The target was an Rrf2 family transcriptional regulator from Planctomycetota.

Target sequence: MRLSAKAQYACVAMVDLACRAGDTKPIQLKHIADKHGISQRFLVQILLQLKGAGLVDSTRGATGGYLLAKSPKLISLADIVHAIDQLPPPAPSALSGLYSAPLIHVVSEALQDAQDREQRRLAEITLDELVRQTHQCSEISYQI

Starting minibinder: HSEAYYYRELERADDEMFAALRRNRRKAARAGSGASARERRRLRRELERIEDRGMARIERIEERLERVRQ

Here is the predicted structure of the unmutated complex.
């Protein structure tokens, strides 16, 4: 299972926000957008979806900063992906009609199980855990 | 078209947009901090075009996929 480009940019932006959760001021959108090679306008579209899902808040109007709406311990990668990619995942098999039902059923169940495990794994990974794994969190604030 | 067709089209559209974004970022990196204002503006407009066209294409595929899944 692969994540959309938009969902991947959302995950990275959320980690950036989580790394700055202790700062006294919200992070500037230009710095996040430039860092990740996307436009500010595209980043705002992403952040508005995340805000609609209750994952971020704005503090100073449309041109102001953004910050997490919840503790990084309460936000998973699955929460972010769901906020951005709202379509249900595809059925694992597209080979219906050409093969015997038992063979197709066995393969389809195995592929569905793999897909379900991926979703559960994403739900286990919190922003707090990712921030701890990035031993460079304090360095991020002075490299932008 | 089938559900499977639209899922493949969605993956292709996303891959193409992502690849184009990476190419634009490489161009910006090669130009560096010494790039002229004209060149920076050109790369920014290209970036926005990639995003707009890519997301519009993806949205159309998603709409068709949703209709097929119903």

Every structure and binding outcome here was computed, and none was measured.

## Candidate 1: positions 14 and 18

The binder's first helix received glutamine in place of Asp14 and methionine in place of Phe18. Asp14 had formed a salt bridge with target Arg2, touched Ser4 and hydrogen-bonded to the Ala5 backbone, while Phe18 had rested against target Ala5, Gln8 and Tyr9.

The pair was a far poorer predicted binder than the starting design, with no reliable binding pose. Removing a negative charge beside Arg2 may have contributed, but the two effects could not be separated.

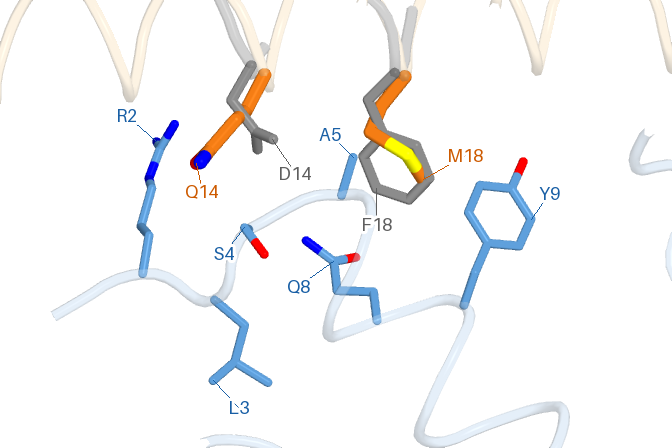
Glutamine in place of Asp14 and methionine in place of Phe18, with old side chains gray, new ones orange, and target residues including Arg2, Ala5 and Tyr9 blue. Throughout, dashed lines are the polar contacts of just the one model drawn; the text goes by what most predictions agree on, which may be fewer bonds.

## Candidate 2: position 18

Glutamine went in place of Phe18 alone, removing the ring beside target Ala5, Gln8 and Tyr9.

This was expected to reduce affinity sharply, and the complex could not be modelled with confidence. In the starting design, at least, a flexible amide apparently could not stand in for the ring's packing.

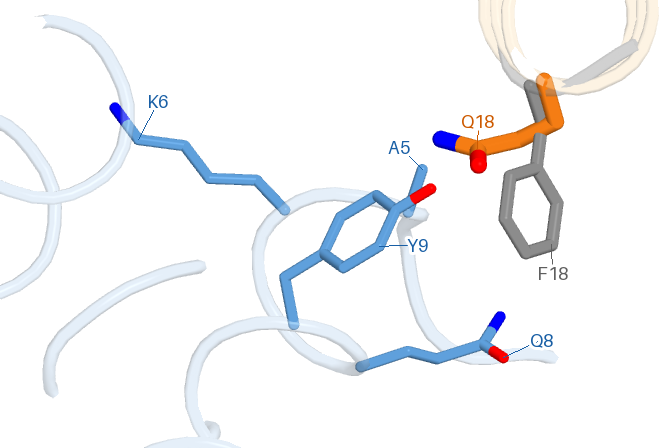
Glutamine in place of Phe18, overlaid on the starting pose near target Ala5, Gln8 and Tyr9.

## Candidate 3: positions 48 and 59

The second helix took serine in place of Glu48 and leucine in place of Glu59. Glu48 had only grazed target Ser39 and Arg41, and Glu59 had lacked a consistent partner.

The result was a predicted gain, and it became the parent sequence. Leu59 packed against target Gln45, while Ser48 just brushed Ser39. The binder also shifted: its Tyr7 left target Pro90 for Gln86 and Leu87, moving its hydrogen bond from the backbone of Pro88 to that of Leu87, and its Phe18 lost touch with target Tyr9. The new leucine packing was a plausible cause, though neither mutation was tested alone.

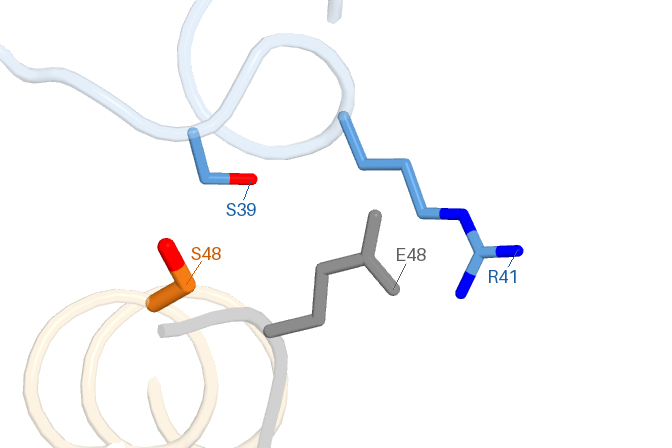
Serine in place of Glu48, beside target Ser39 and Arg41.

## Candidate 4: position 65

Asparagine was put in place of Leu65, which lay against target Gln86 in the new parent sequence.

A large predicted loss followed, leaving the pose uncertain. Asparagine is polar and a poor helix former, so it may have disturbed both the contact and the helix beneath it.

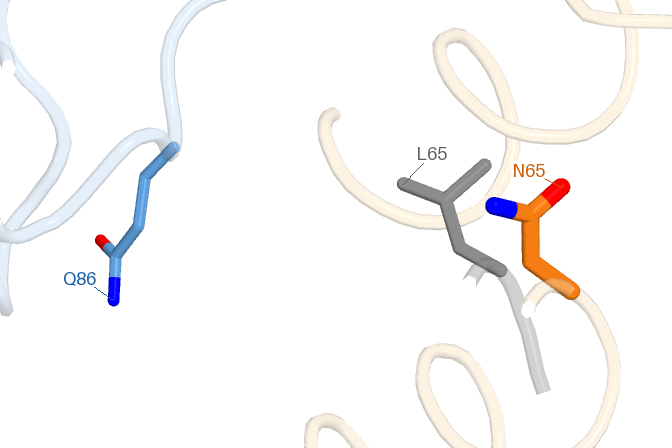
Asparagine in place of Leu65, next to target Gln86.

## Candidate 5: position 59

Phenylalanine in place of Leu59 brought an aromatic ring to the contact with target Gln45.

This candidate was a poorer predicted binder. Phe59 still met Gln45, but binder Met55, a helical turn away, lost its contact with target Ile46. The bulkier ring perhaps kept its neighbour from settling fully.

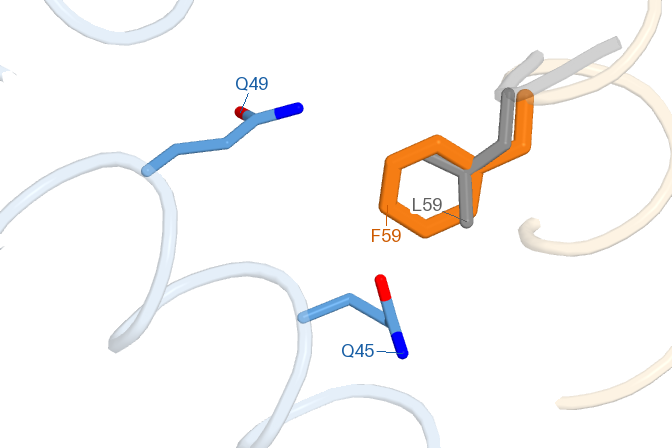
Phenylalanine in place of Leu59, with target Gln45 and Gln49.

## Candidate 6: positions 14 and 62

Asparagine in place of Asp14, the partner of target Arg2, came with lysine in place of Glu62. That glutamate had made a salt bridge to target Lys6, hydrogen-bonded to Gln49 and touched Gln86.

Predicted affinity fell steeply, and no dependable pose emerged. Both salt bridges lost their acid, and the new lysine probably repelled Lys6, so either mutation could have been responsible.

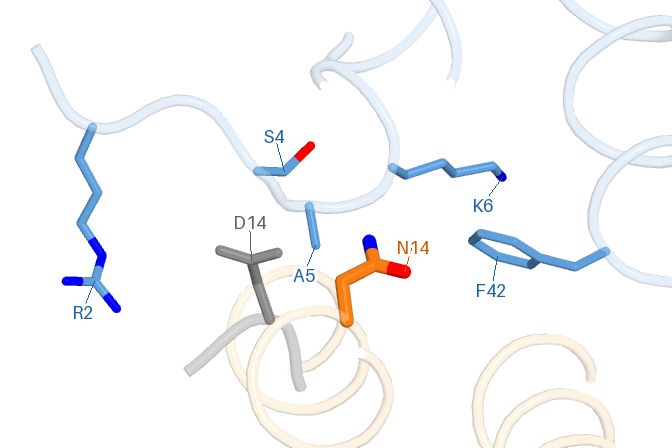
Asparagine in place of Asp14, near target Arg2, Ser4, Ala5 and Lys6.

## Candidate 7: positions 14 and 48

Asparagine again stood in place of Asp14 opposite target Arg2, now with glutamate in place of Ser48, which had lightly touched target Ser39.

This too was a much poorer predicted binder, without a settled pose. Glu48 had been compatible with docking in the starting design, so suspicion fell on losing the Asp14 charge, although that change was never isolated.

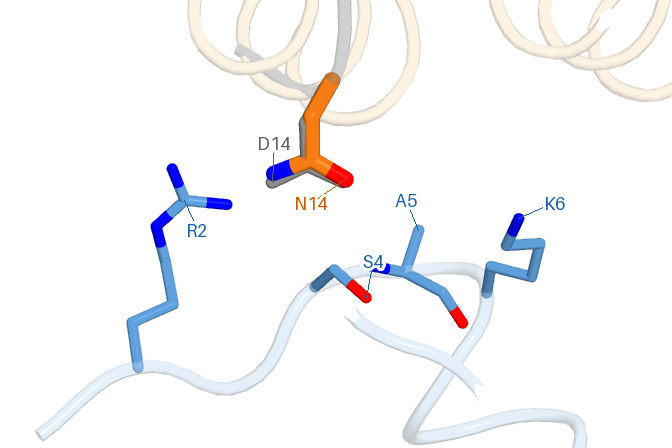
Asparagine in place of Asp14, overlaid on the parent pose by target Arg2, Ser4 and Ala5.

## Candidate 8: positions 15 and 69

The mutations were glutamine in place of Asp15, another salt-bridge partner of target Arg2, and alanine in place of Arg69, which had hydrogen-bonded to target Gln86.

Together they were expected to reduce affinity greatly, and the binder could not be placed reliably. Weakening polar contacts on both helices at once may have been too costly.

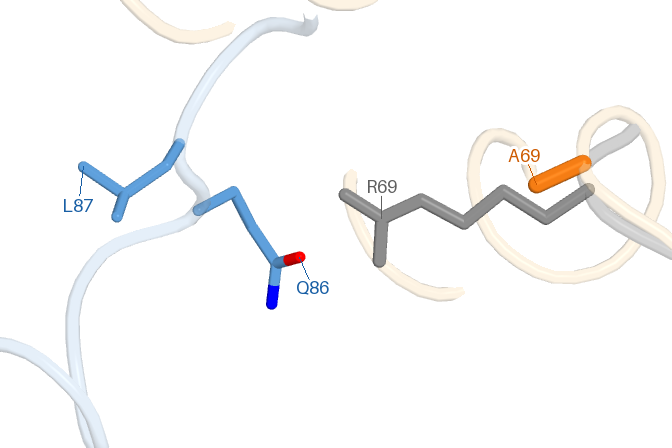
Alanine in place of Arg69, superposed on the parent pose near target Gln86 and Leu87.

## Candidate 9: positions 55 and 59

Aspartate went in place of Met55 and histidine in place of Leu59. Met55 had nestled among target Lys6, Phe42, Gln45 and Ile46, with Leu59 alongside on Gln45.

The predicted loss was large, and the pose unresolved. A short, charged side chain probably suited the nonpolar surface of Phe42 and Ile46 badly, though histidine may have added to the cost.

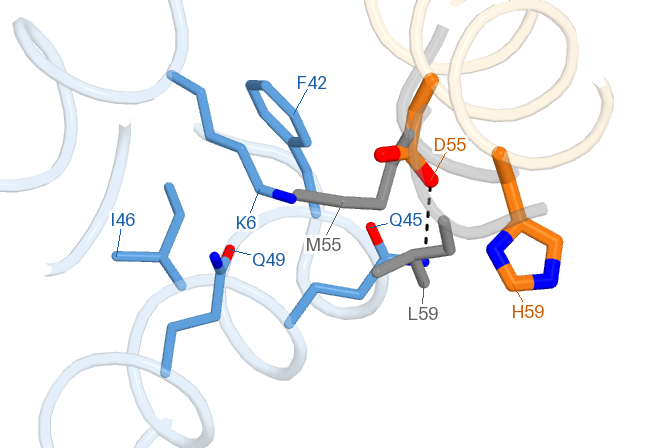
Aspartate in place of Met55 and histidine in place of Leu59, facing target Phe42, Gln45 and Ile46.

## Candidate 10: position 59

Glutamate in place of Leu59 restored the original residue opposite target Gln45 while keeping Ser48.

The reversion was a far poorer predicted binder and gave no trustworthy pose. This pointed to leucine as the main source of the gain in candidate 3, presumably because it offered a nonpolar surface to the Gln45 side chain.

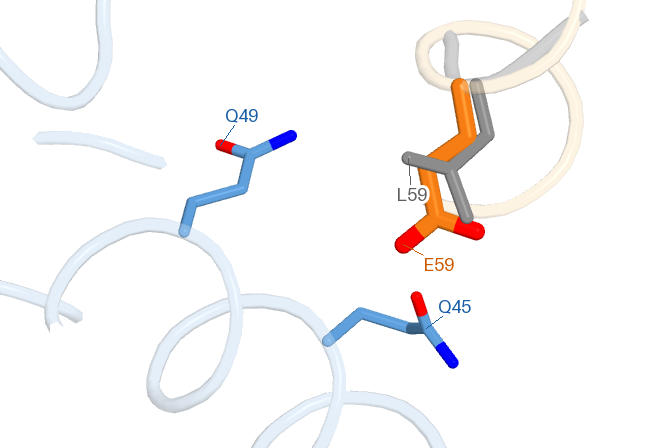
Glutamate in place of Leu59, overlaid on the parent pose beside target Gln45 and Gln49.

## Candidate 11: positions 10 and 18

Serine in place of Leu10 was combined with valine in place of Phe18. Leu10 had contacted target Gln86, and Phe18 had covered target Arg2, Ser4, Ala5 and Gln8.

A heavy predicted loss resulted, with no well-defined complex. Both replacements are smaller and less favourable in a helix, which could have undermined packing along the first helix.

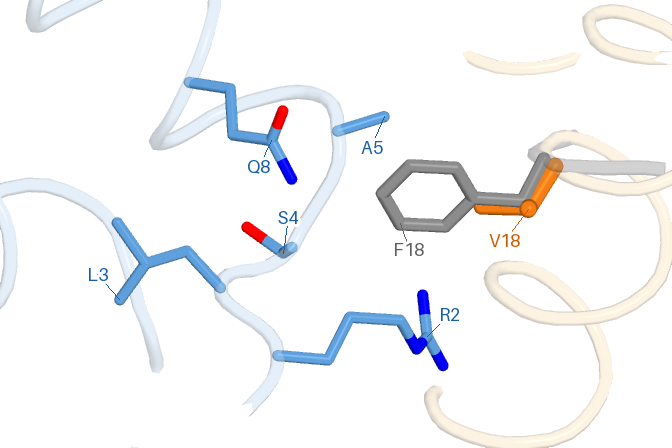
Valine in place of Phe18, set on the parent pose near target Arg2, Ser4, Ala5 and Gln8.

## Candidate 12: position 55

Lysine in place of Met55 was the only mutation, at the site bounded by target Lys6, Phe42, Gln45 and Ile46.

It was expected to reduce affinity severely, and docking became uncertain. Lysine has ample reach, so the likelier problem was burying a positive charge against hydrophobic residues and near Lys6.

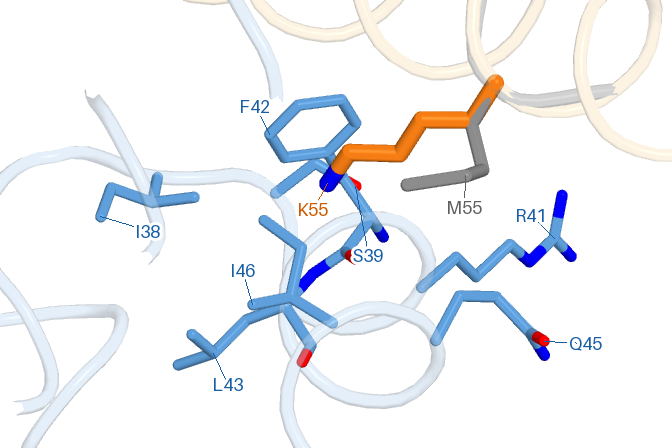
Lysine in place of Met55, overlaid on the parent pose among target Phe42, Gln45 and Ile46.

## Candidate 13: positions 52 and 62

This candidate carried serine in place of Asp52 and phenylalanine in place of Glu62. Asp52 had hydrogen-bonded to target Ser39 and leaned on Arg41, while Glu62 had engaged target Lys6, Gln49 and Gln86.

It was a much poorer predicted binder, lacking a credible pose. Phenylalanine cannot supply glutamate's salt bridge or hydrogen bond, which offered one explanation, and the shorter, neutral Ser52 offered another.

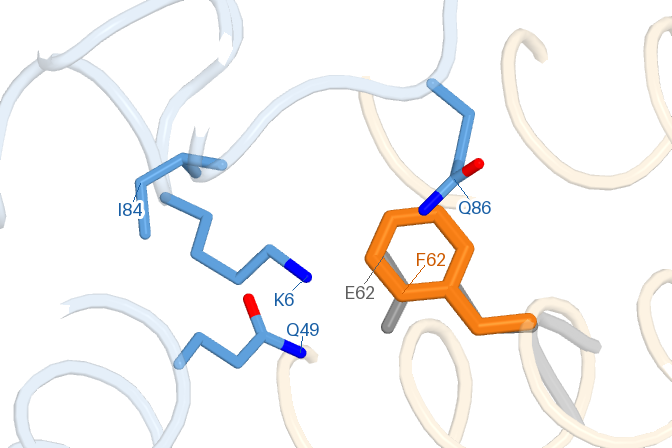
Phenylalanine in place of Glu62, superposed on the parent pose by target Lys6, Gln49 and Gln86.

## Candidate 14: positions 51 and 58

Phenylalanine went in place of Glu51 and aspartate in place of Ile58. Glu51 had hydrogen-bonded to target Tyr9 and the Ser39 backbone while lying against Ile38 and Phe42. Ile58 had scarcely reached target Lys6.

The outcome was a large predicted loss with no clear binding mode. The ring could not make those hydrogen bonds, and aspartate may have destabilised the binder's own helix.

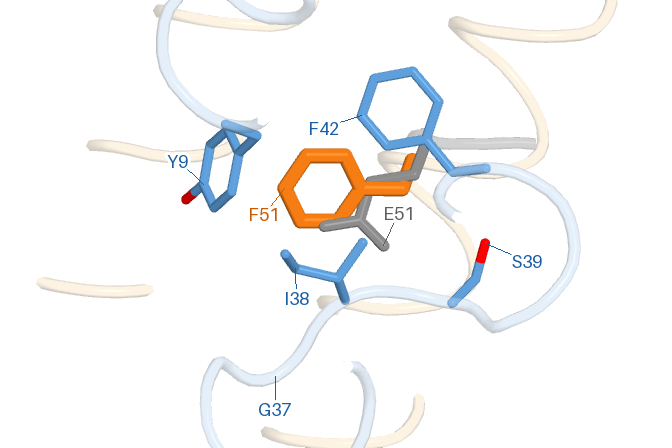
Phenylalanine in place of Glu51, with target Tyr9, Ile38, Ser39 and Phe42.

## Candidate 15: position 48

Histidine was introduced in place of Ser48, whose only contact had been a glancing one with target Ser39.

The mutation was expected to enhance affinity and joined Leu59 in the parent sequence. His48 hydrogen-bonded to the backbone of target Gly37 and packed against Ile38 and Ser39. Its polar ring seemed to span a gap to this loop that serine had left open.

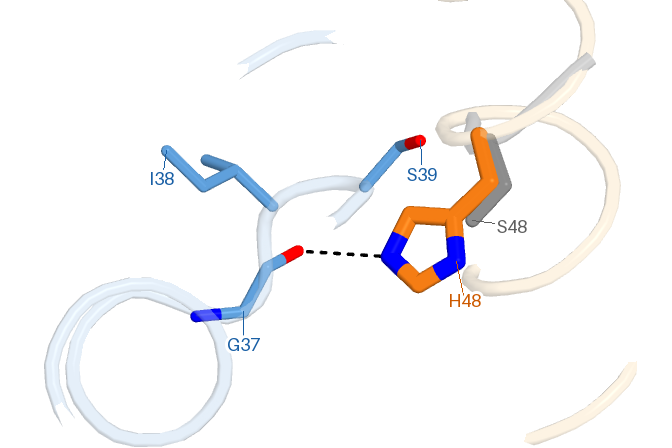
Histidine in place of Ser48, beside target Gly37, Ile38 and Ser39.

## Candidate 16: positions 44 and 51

Alanine in place of Arg44, which had skimmed target Gly37, accompanied aspartate in place of Glu51, the hydrogen-bond partner of target Tyr9 and Ser39.

The pair brought a steep predicted loss and no reliable pose. Aspartate kept the charge but was one methylene shorter, suggesting that reach mattered at position 51, although a role for Arg44 could not be excluded.

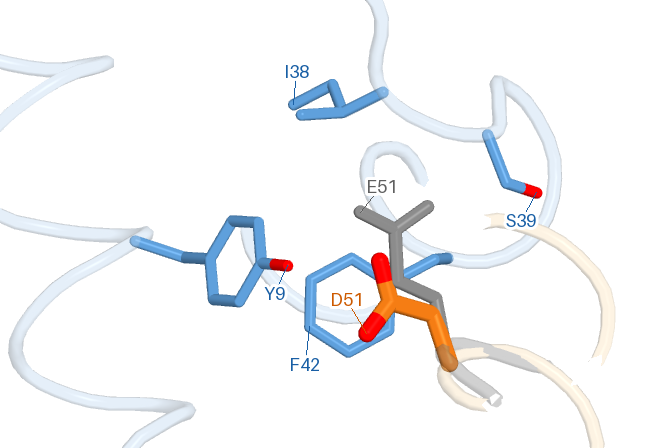
Aspartate in place of Glu51, overlaid on the parent pose near target Tyr9, Ser39 and Phe42.

## Candidate 17: positions 55 and 62

Isoleucine went in place of Met55, at the target's Phe42 and Ile46 patch, and alanine in place of Glu62, the partner of target Lys6 and Gln49.

This was a far poorer predicted binder whose placement remained doubtful. Branched isoleucine may not have fitted where flexible methionine did, but losing the Glu62 interactions could equally have explained it.

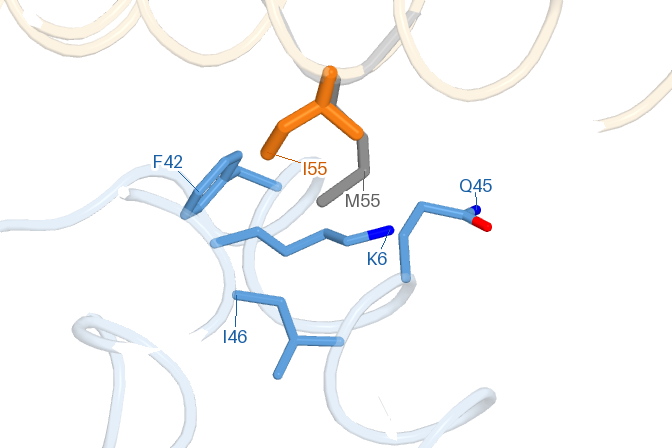
Isoleucine in place of Met55, set on the parent pose among target Lys6, Phe42, Gln45 and Ile46.

## Candidate 18: positions 15 and 18

Histidine in place of Asp15 was paired with tyrosine in place of Phe18. Asp15 had formed a salt bridge with target Arg2, and Phe18 had lain across target Arg2, Ser4, Ala5 and Gln8.

Predicted affinity was essentially unchanged, and the parent sequence was retained. His15 found no lasting partner, and Tyr18 only brushed target Gln8. The contacts did not explain why this cost so little, but neither original residue appeared indispensable here.

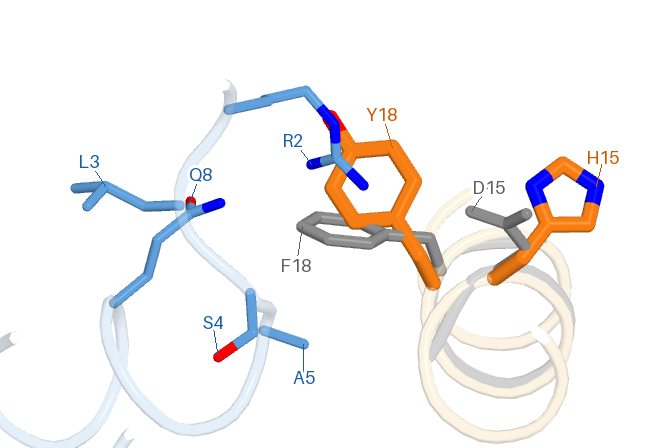
Histidine in place of Asp15 and tyrosine in place of Phe18, near target Arg2, Ala5 and Gln8.

## Candidate 19: positions 18 and 51

Glutamine went in place of both Phe18 and Glu51. The ring had packed near the target's N-terminus, and the glutamate had linked target Tyr9 to the Ser39 backbone.

The combination was a better predicted binder, and both mutations were kept. Gln18 hydrogen-bonded to the backbone of target Leu3 and touched Ala5. Gln51 preserved both of glutamate's hydrogen bonds and added one to the target Gly37 backbone, while binder His48 gave up Gly37 and Ile38.

An amide can donate hydrogen bonds as well as accept them, which probably suited these loop backbones. Since Gln18 alone had caused a large predicted loss in candidate 2, its effect seemed to depend on the surrounding sequence, and neither glutamine could be credited separately.

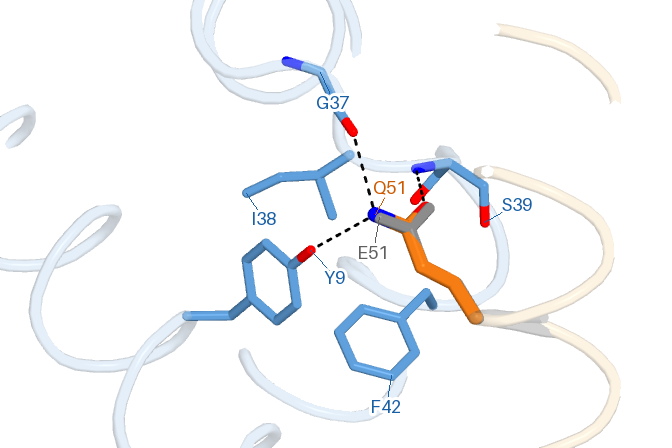
Glutamine in place of Glu51, with target Tyr9, Gly37, Ile38, Ser39 and Phe42.

## The resulting design and the target's preferences

Candidate 19 was the best overall, a far better predicted binder than the start, with a confidently modelled interface. It carried Gln18, His48, Gln51 and Leu59.

Final sequence: HSEAYYYRELERADDEMQAALRRNRRKAARAGSGASARERRRLRRELHRIQDRGMARILRIEERLERVRQ

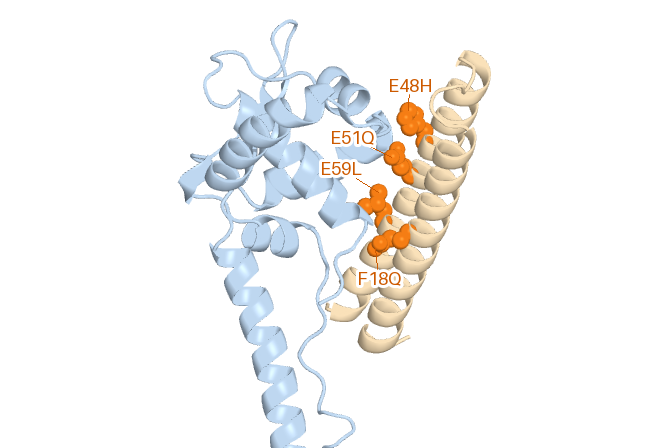
The final complex, with the target pale blue, the binder pale orange and side chains that differ from the start as orange spheres.

The predictions favored a nonpolar centre on the binder's second helix, with methionine at 55 against target Phe42 and Ile46, and leucine at 59 against Gln45. For the target loop from Gly37 to Ser39, they favored polar side chains long enough to reach it: histidine at 48 and glutamine at 51, with Asp52 retained nearby.

Acids at binder positions 14 and 62 matched target Arg2 and Lys6, though the evidence for both came from paired mutations. Binder Leu10, Leu65 and Arg69 gathered around target Gln86, and Tyr7 lay along the loop that followed. Positions 15 and 18 tolerated change only in some combinations.

The predictions disfavored charge at 55, glutamate or a bulky ring at 59, and asparagine at 65. With less certainty, they also argued against removing the acids at 14 and 62, or placing a short or aromatic side chain at 51.